Student: The target is a LacI family transcriptional regulator from Spirochaetia: MTATGGYQATKTLISRGKIPTAIFCSNDTVAMGVLKALDEAGIHVPNDLSLIGFDNIEATAFTKPALTTIDIPKRDLGRLAVKTLLDRIESKRTFPISVRLPFTLIRRESCKEVADE

The starting binder is an antibody Fv: VH: EVQLQESGPSLVKPSQTLSLTCSVTGDSVTNDAWSWIRKFPGNKLEYMGYIFRFGSPYYHPSLKSRISITRDTSKNQYYLQLNSVTTEDTATYYCASGAGDVWGAGTTVTVSS VL: DIVLTQSPATLSVTPGDSVSLSCRASQSVGSELHWYQQKSHESPRLLIKYATQLMSGIPSRFSGSGSGTDFTLSINSVETEDFGMYFCQQAYDPPPTFGGGTKLEIK

Folding the sequences together gives this model.
């Protein structure tokens, strides 16, 4: 997933006239592309829509607005990814597996509260 | 069933402001994006802009300096305002849903002295 | 802006003929290409969205194909009610733009 991919996907949503009030990106790099496309169109984050990234990369504290994101245990994820790849290669596994890891919401400036009522 | 109906003047003088209303029935104006599209003599269609569900507009860059699209949720209407018109703004003006699956009947506006 | 070039500008046919209308984009629009029909004194009517998806209530003699830059609207066995203008429209990159249209007329 790339920033350019997020940028273009957002431009397409703008062209369709179907921008949601919240976007959850697969990762922070994609979210930066989304921010660029929204800014060019005059769509304001968080006032017009909320934007959430994933990974909590360092740059998310310095974007405008600073990006709300999800922090994951990167060390544990890396270990499991390597183990899962090696398991698939060595065992010739043909079915997918799922692993669940804890995450932490890192609240910054790119989301606003939904009004109850 | 969603229905759209344009209303406004059929004749506007150059340099004046063109103002059109689109009345929406069968859905709330806040539940979709709503657009203004015009068709020039010679069958050229132009997407002028739209208003998103959250109330902010997007405008065609060539019109940005003189166009305004707004809405009134209590009346379930949205509006086009085009300032400083010239004879080149003579066209049939349509309102349409964001998906383009519902269109008004269109209103022809002539810009002439 | 993405320019859409429709050809031919006019297509004269007899009812019962099968026809294809071309739309070419100045850059790839993926599958973000829609087809509209507009008959005299009517508003445009969405026929096909996302290059291939026939809208509810549109006769099955209409179909769309293509992706990227080259798109085709096909009408199998044209009926008298099909005469009018056909426009393609892209929604890949803002602002959305329309092609110049193809007039389908009776021979």
């Amino acid at each position: 997933m790339t920033a350019t991919g997020g940028y273009q996907a957002t431009k397409t949503l703008i062209s369709r006239g179907k921008i949601p009030t919240a976007i959850f990106c697969s990762n922070d790099t994609v979210a930066m592309g989304v921010l660029k496309a929204l800014d060019e169109a005059g769509i304001h984050v968080p006032n017009d829509l909320s934007l959430i990234g994933f990974d909590n990369i360092e740059a998310t504290a310095f974007t405008k607005p600073a990006l709300t994101t999800i922090d994951i245990p990167k060390r544990d994820l890396g270990r499991l990814a390597v183990k899962t790849l090696l398991d698939r290669i060595e065992s010739k596994r043909t079915f997918p597996i799922s692993v669940r890891l804890p995450f932490t919401l890192i609240r910054r400036e790119s989301c606003k509260e939904v009004a109850d009522e | 069933e969603v229905q759209l109906q344009e209303s406004g003047p059929s004749l506007v003088k150059p340099s004046q402001t063109l103002s059109l209303t689109c009345s929406v029935t069968g859905d709330s104006v806040t539940n979709d994006a709503w657009s203004w599209i015009r068709k020039f003599p010679g069958n050229k269609l132009e997407y002028m802009g739209y208003i998103f569900r959250f109330g902010s507009p997007y405008y065609h860059p060539s019109l940005k300096s003189r166009i305004s699209i707004t809405r009134d949720t209590s009346k379930n209407q949205y509006y086009l305002q085009l300032n400083s018109v010239t004879t080149e703004d003579t066209a049939t003006y349509y309102c349409a849903s964001g998906a383009g699956d519902v269109w008004g009947a269109g209103t022809t506006v002539t810009v002439s002295s | 802006d993405i320019v859409l070039t429709q050809s031919p500008a006019t297509l004269s046919v007899t009812p019962g003929d099968s026809v294809s209308l071309s739309c070419r984009a100045s850059q790839s629009v993926g599958s973000e290409l829609h087809w509209y029909q507009q008959k005299s004194h009517e508003s445009p009517r969405l026929l096909i969205k996302y290059a291939t998806q026939l809208m509810s209530g549109i006769p099955s003699r209409f179909s769309g194909s293509g992706s990227g830059t080259d798109f085709t609207l096909s009408i199998n066995s044209v009926e008298t009610e099909d005469f009018g203008m056909y426009f393609c429209q892209q929604a890949y990159d803002p602002p959305p733009t329309f092609g110049g249209g193809t007039k389908l007329e009776i021979k």

Where do they meet?

Tutor: The light chain covers a target helix from Gln8 to Arg16. The heavy chain, mainly through CDR-H2, covers target Ile14 and loop residues Gly17, Ile19, Ile43 and Asp48. All structures and outcomes here come from comparing predicted complexes, with nothing measured. Numbering is sequential along each chain, and residues without a chain label are the target's.

Student: The first trial combines heavy-chain Phe52 to Leu, light-chain Tyr50 to Asn and light-chain Ala91 to Ile. The phenylalanine rests on Gly17, Ile19 and Ile43, the tyrosine on Arg16, and the alanine on Ser15 and Arg16. What happens?

Tutor: The calculation strongly disfavors it. No reliable pose emerges, and no single edit can be blamed.

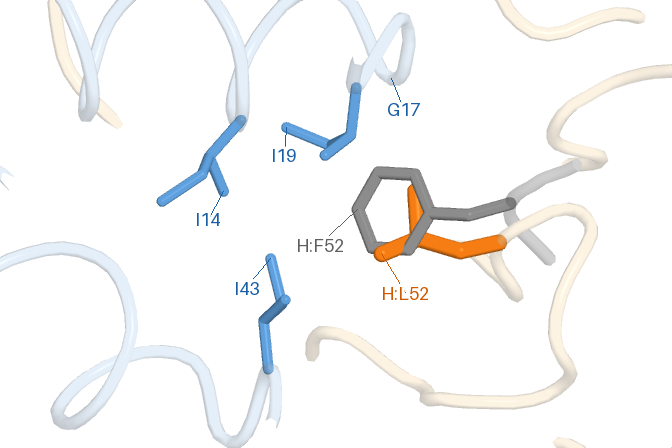
Heavy-chain Phe52 to Leu near Ile19 and Ile43, with the old side chain gray, the new one orange and target residues blue. Here and below, any dashes link polar atoms that lie close in one sampled model; the text counts only contacts that most of the models share.

Student: What about heavy-chain Phe52 to Val alone, on that same patch?

Tutor: Predicted affinity is far lower, and the binder's placement is uncertain. Valine probably cannot span the hydrophobic surface the ring covers.

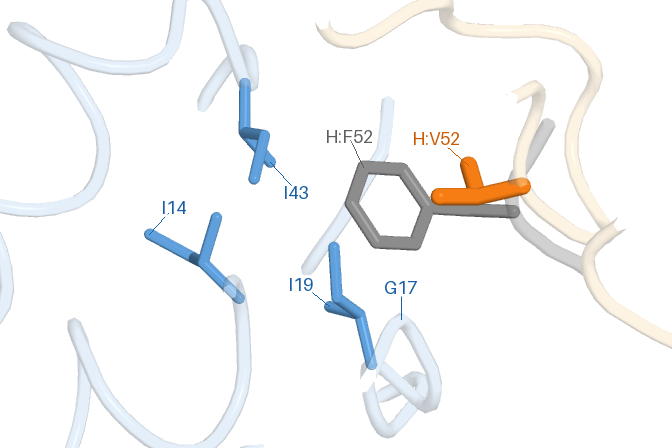
Heavy-chain Phe52 to Val near Gly17, Ile19 and Ile43.

Student: And light-chain Ala91 to Val, against Ser15 and Arg16?

Tutor: That is favored, and this design becomes the incumbent. Valine keeps both contacts and its backbone hydrogen-bonds to Ser15, while light-chain Asp93 loses its bond there and heavy-chain Phe52 leaves Gly17. The larger side chain may fit the helix more snugly.

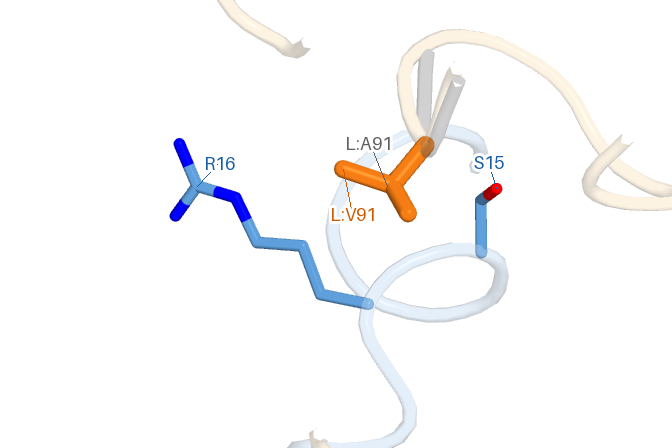
Light-chain Ala91 to Val beside Ser15 and Arg16.

Student: Heavy-chain Pro57 to Ile? The proline has no lasting target contact.

Tutor: It is expected to hurt. Isoleucine only grazes Ala41, and heavy-chain Ala33 comes off Gly17. Proline may help hold the loop's shape.

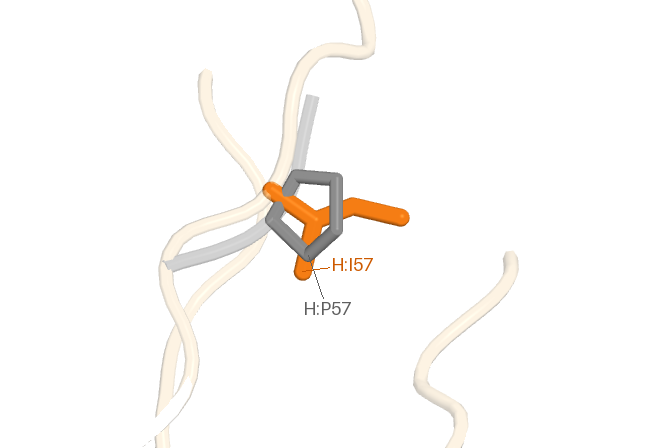
Heavy-chain Pro57 to Ile, with no target residue close enough to show.

Student: Next come heavy-chain Arg53 to Leu, heavy-chain Gly98 to Gln and light-chain Tyr92 to Asp. The arginine brushes Thr21 and the glycine Arg16. The tyrosine lies against Gln8, its backbone bonding to Gln8 and Thr12.

Tutor: Together they are predicted to destabilize the complex severely. Without a dependable pose, the cause stays open.

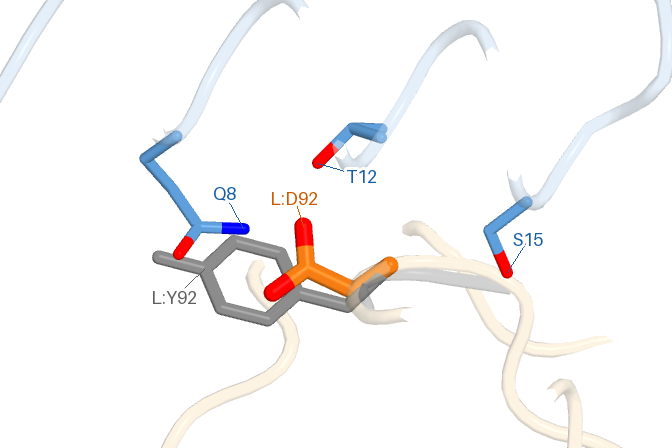
Light-chain Tyr92 to Asp, overlaid on the earlier pose near Gln8 and Thr12.

Student: How about light-chain Pro94 to Tyr, where proline touches Lys11, Ile14 and Ser15?

Tutor: Predicted affinity is about the same, so the incumbent stays. Tyrosine only skims Ile14 and Ser15, heavy-chain Ala33 loses Gly17, and heavy-chain Ser56 loses its bond to Asp48. Heavy-chain Arg53 perhaps compensates by bonding to the Ile19 and Pro20 backbones and settling on Thr21.

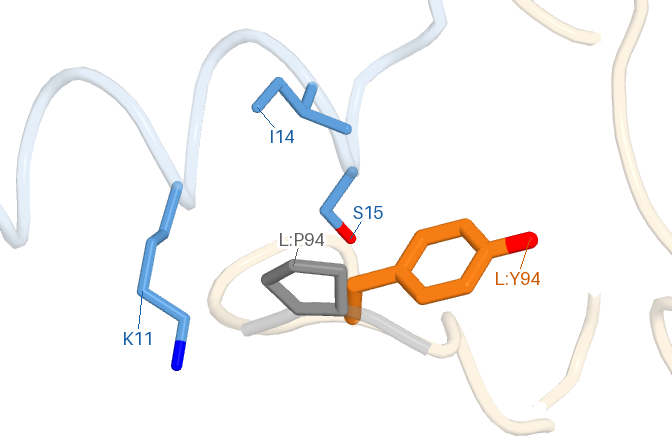
Light-chain Pro94 to Tyr beside Lys11, Ile14 and Ser15.

Student: Now take heavy-chain Ala99 to Trp, light-chain Gln90 to Leu and light-chain Tyr92 to Ser. The alanine grazes Arg16 and Lys18, the glutamine grazes Ser15, and the tyrosine meets Gln8 and Thr12.

Tutor: The set is heavily disfavored, leaving no trustworthy pose from which to separate the effects.

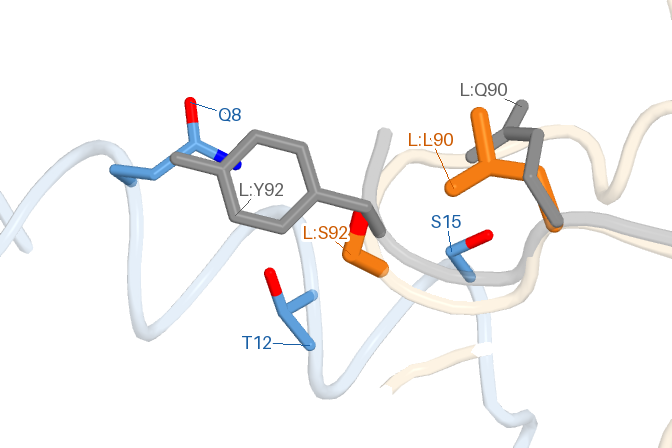
Light-chain Tyr92 to Ser and light-chain Gln90 to Leu, overlaid on the earlier pose near Gln8, Thr12 and Ser15.

Student: What does light-chain Tyr92 to Val do alone, at Gln8 and Thr12?

Tutor: It lowers predicted affinity. The backbone bonds survive and heavy-chain Tyr58 gains contact with Ile14, but the packing against Gln8 goes. Something about the tyrosine side chain seems to matter.

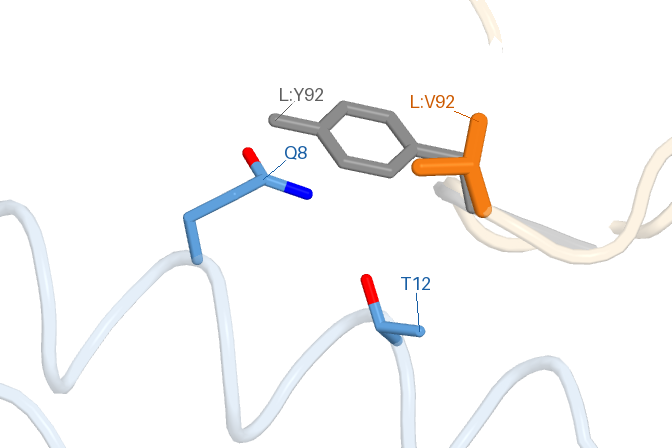
Light-chain Tyr92 to Val beside Gln8 and Thr12.

Student: And heavy-chain Ala99 to Asp, at the fringe of Arg16 and Lys18?

Tutor: The calculation is essentially indifferent, and alanine stays. Aspartate leans on Lys18 without forming a salt bridge, so the nearby positive charge apparently offers little.

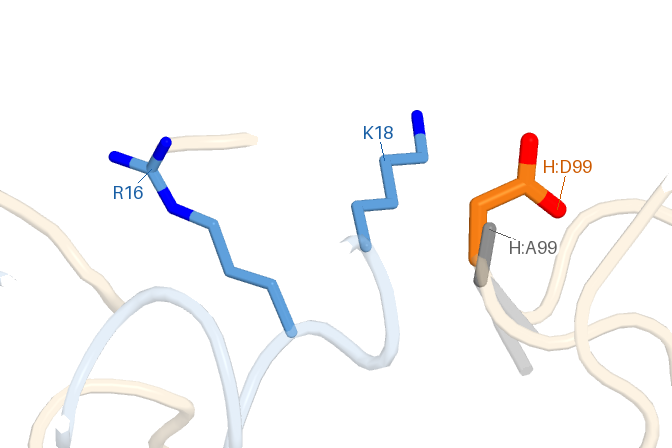
Heavy-chain Ala99 to Asp near Arg16 and Lys18.

Student: Light-chain Tyr92 to Gly, replacing the ring that lies on Gln8?

Tutor: This is predicted to destabilize the complex. The backbone still bonds to Thr12, but Gln8 is released. New packing by heavy-chain Phe52 on Gly17 and heavy-chain Tyr58 on Ile14 seemingly cannot make up for the tyrosine.

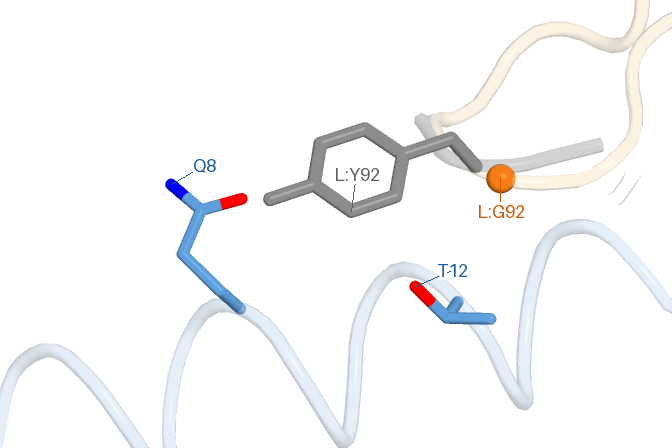
Light-chain Tyr92 to Gly beside Gln8 and Thr12.

Student: Consider heavy-chain Ala99 to Gly, light-chain Val91 to Ala and light-chain Asp93 to Asn. The alanine skims Arg16 and Lys18, the valine meets Ser15 and Arg16, and the aspartate forms a salt bridge with Lys11.

Tutor: Predicted affinity hardly moves, and the incumbent stands. Glycine makes no steady contact, alanine keeps the valine's contacts, and asparagine trades the bridge for hydrogen bonds to Gln8 and, by its backbone, Ser15. Gains and losses may cancel.

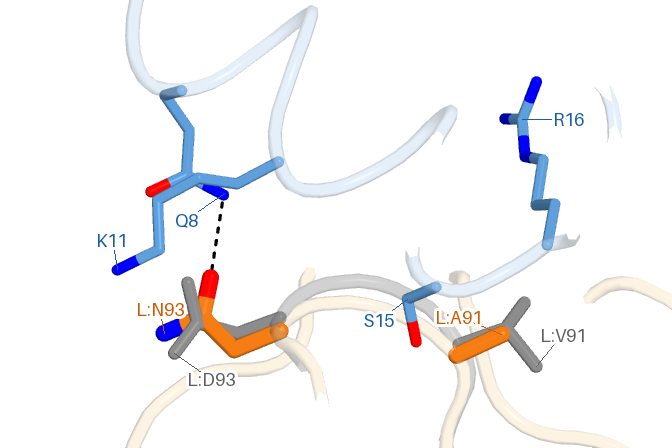
Light-chain Val91 to Ala and light-chain Asp93 to Asn near Gln8, Lys11, Ser15 and Arg16.

Student: What of light-chain Tyr92 to Phe, again at Gln8 and Thr12?

Tutor: It is disfavored. The backbone bonds and Gln8 packing persist, so the contacts don't explain it. Since only the hydroxyl is missing, that group presumably contributes.

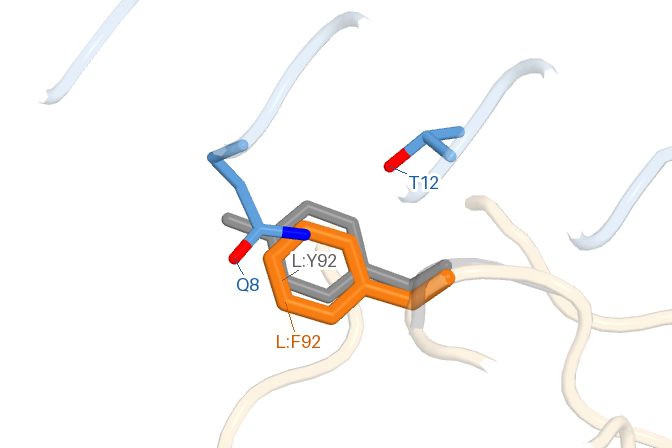
Light-chain Tyr92 to Phe beside Gln8 and Thr12.

Student: Then heavy-chain Phe54 to Tyr, light-chain Glu32 to Lys and light-chain Val91 to Ala? The phenylalanine covers Ile19, Ile43 and Asp48, the glutamate touches Thr12 and pairs with Arg16, and the valine meets Ser15 and Arg16.

Tutor: They are expected to hurt badly, and no credible pose remains. Lysine could repel Arg16 where glutamate forms a salt bridge, though this trial doesn't isolate that.

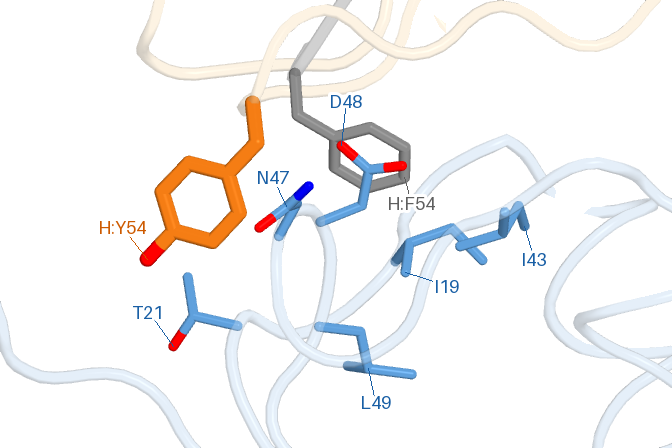
Heavy-chain Phe54 to Tyr near Ile19, Ile43 and Asp48.

Student: How about heavy-chain Pro57 to Leu, light-chain Glu32 to Trp and light-chain Pro94 to Glu? The first has no steady partner, the second meets Thr12 and Arg16, and the third Lys11, Ile14 and Ser15.

Tutor: Predicted affinity falls sharply, with the pose unresolved. Removing the charge partner of Arg16 is again one suspect among several.

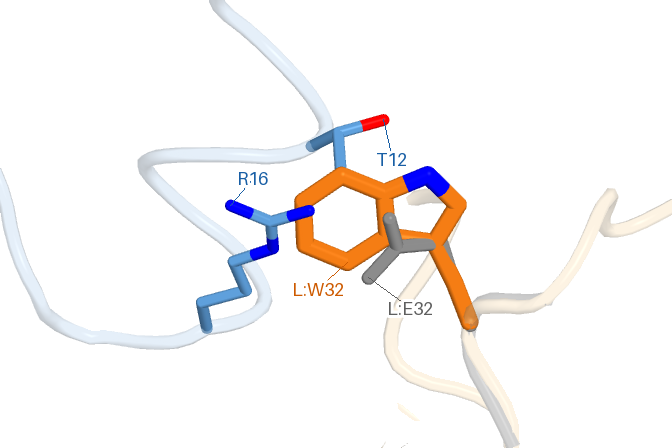
Light-chain Glu32 to Trp, overlaid on the earlier pose near Thr12 and Arg16.

Student: And heavy-chain Tyr50 to Met? The tyrosine bonds to the Ile14 backbone and presses on Ile14 and Gly17.

Tutor: It is predicted to stabilize the complex and joins the incumbent. Methionine keeps only Gly17. The backbone bond to Ser15 passes from light-chain Val91 to light-chain Asp93, and light-chain Pro94 leaves Ser15. A flexible side chain may ease the fit, but the contacts alone don't explain the gain.

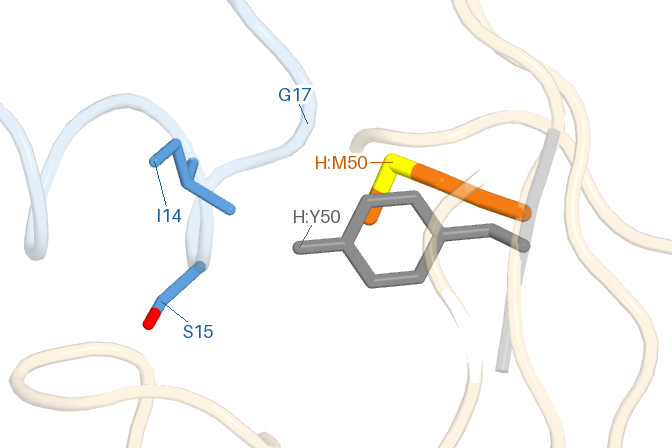
Heavy-chain Tyr50 to Met near Ile14, Ser15 and Gly17.

Student: Next are heavy-chain Arg53 to His, light-chain Asp93 to Ser and light-chain Pro96 to Asn. The arginine now rests on Thr21, the aspartate engages Lys11 and Ser15, and the proline sits against Ser15.

Tutor: Predicted affinity is higher, and all three carry forward. Histidine hydrogen-bonds to the Ile19 backbone. Serine bonds to Lys11 and keeps the backbone bond to Ser15, while asparagine bonds to the backbone and side chain of Ser15. Heavy-chain Phe52 also regains Gly17, and light-chain Tyr92 adds a backbone-to-backbone bond with Thr12. Better polar pairing is a likely reason, with credit going to the set.

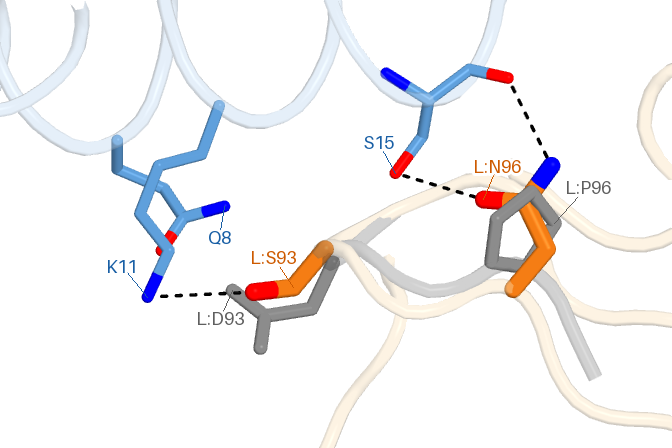
Light-chain Asp93 to Ser and light-chain Pro96 to Asn near Gln8, Lys11 and Ser15.

Student: What follows from light-chain Asn96 to Glu, given those bonds to Ser15?

Tutor: The calculation disfavors it by a wide margin. Glutamate touches Ser15 without the hydrogen bonds, and heavy-chain Phe52 slips off Gly17. Glutamate lacks the amide's donor and may bury an unpaired charge.

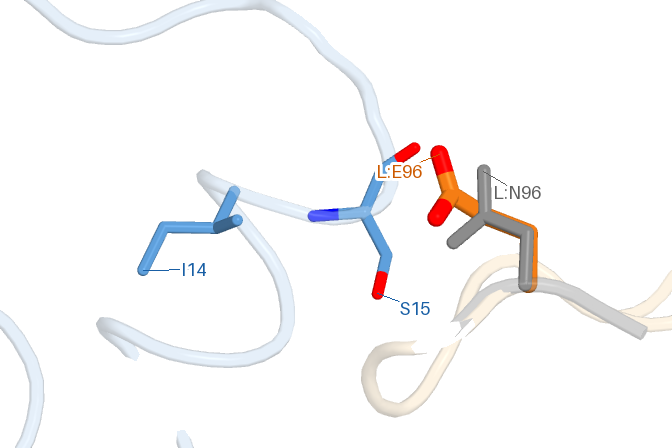
Light-chain Asn96 to Glu beside Ile14 and Ser15.

Student: And heavy-chain Phe52 to Ser, over Gly17, Ile19 and Ile43?

Tutor: That is expected to hurt greatly. Serine just brushes Ile19, and neighboring contacts rearrange, with heavy-chain Met50 shifting from Gly17 to Ile14. As with valine, the hydrophobic patch is probably left poorly covered.

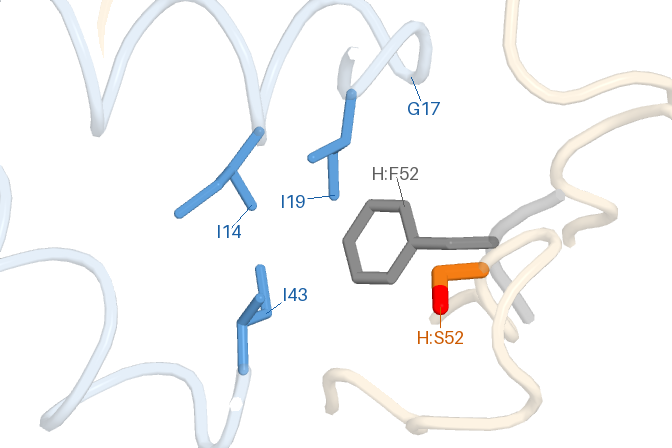
Heavy-chain Phe52 to Ser near Gly17, Ile19 and Ile43.

Student: Which design is best overall?

Tutor: The one with heavy-chain Tyr50 to Met and Arg53 to His, plus light-chain Ala91 to Val, Asp93 to Ser and Pro96 to Asn. Its interface is confidently modelled, and its predicted affinity is far higher than the starting design's: VH: EVQLQESGPSLVKPSQTLSLTCSVTGDSVTNDAWSWIRKFPGNKLEYMGMIFHFGSPYYHPSLKSRISITRDTSKNQYYLQLNSVTTEDTATYYCASGAGDVWGAGTTVTVSS VL: DIVLTQSPATLSVTPGDSVSLSCRASQSVGSELHWYQQKSHESPRLLIKYATQLMSGIPSRFSGSGSGTDFTLSINSVETEDFGMYFCQQVYSPPNTFGGGTKLEIK

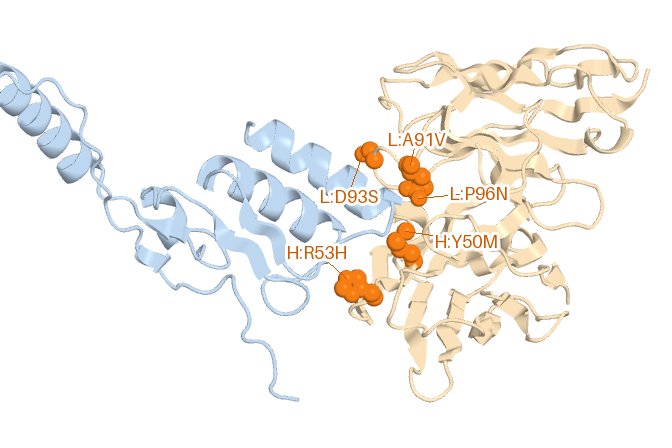
The final complex, target pale blue and binder pale orange, with changed side chains as orange spheres.

Student: So what does this target want from a binder?

Tutor: The predictions favor aromatic cover for Ile19 and Ile43 from heavy-chain Phe52, with heavy-chain Phe54 alongside, and methionine over tyrosine at heavy-chain position 50, against Gly17. Around Ser15 they favor compact, hydrophobic light-chain Val91 and the neutral hydrogen-bonding amide of light-chain Asn96. Light-chain Tyr92, at Gln8 and Thr12, outperforms every replacement tried. Heavy-chain His53 and light-chain Ser93 supply polar contacts, and light-chain Glu32 pairs with Arg16, though their support comes only from combined edits. The predictions argue against shrinking heavy-chain Phe52, putting glutamate at light-chain position 96, or giving up heavy-chain Pro57, even though it makes no steady contact with the target.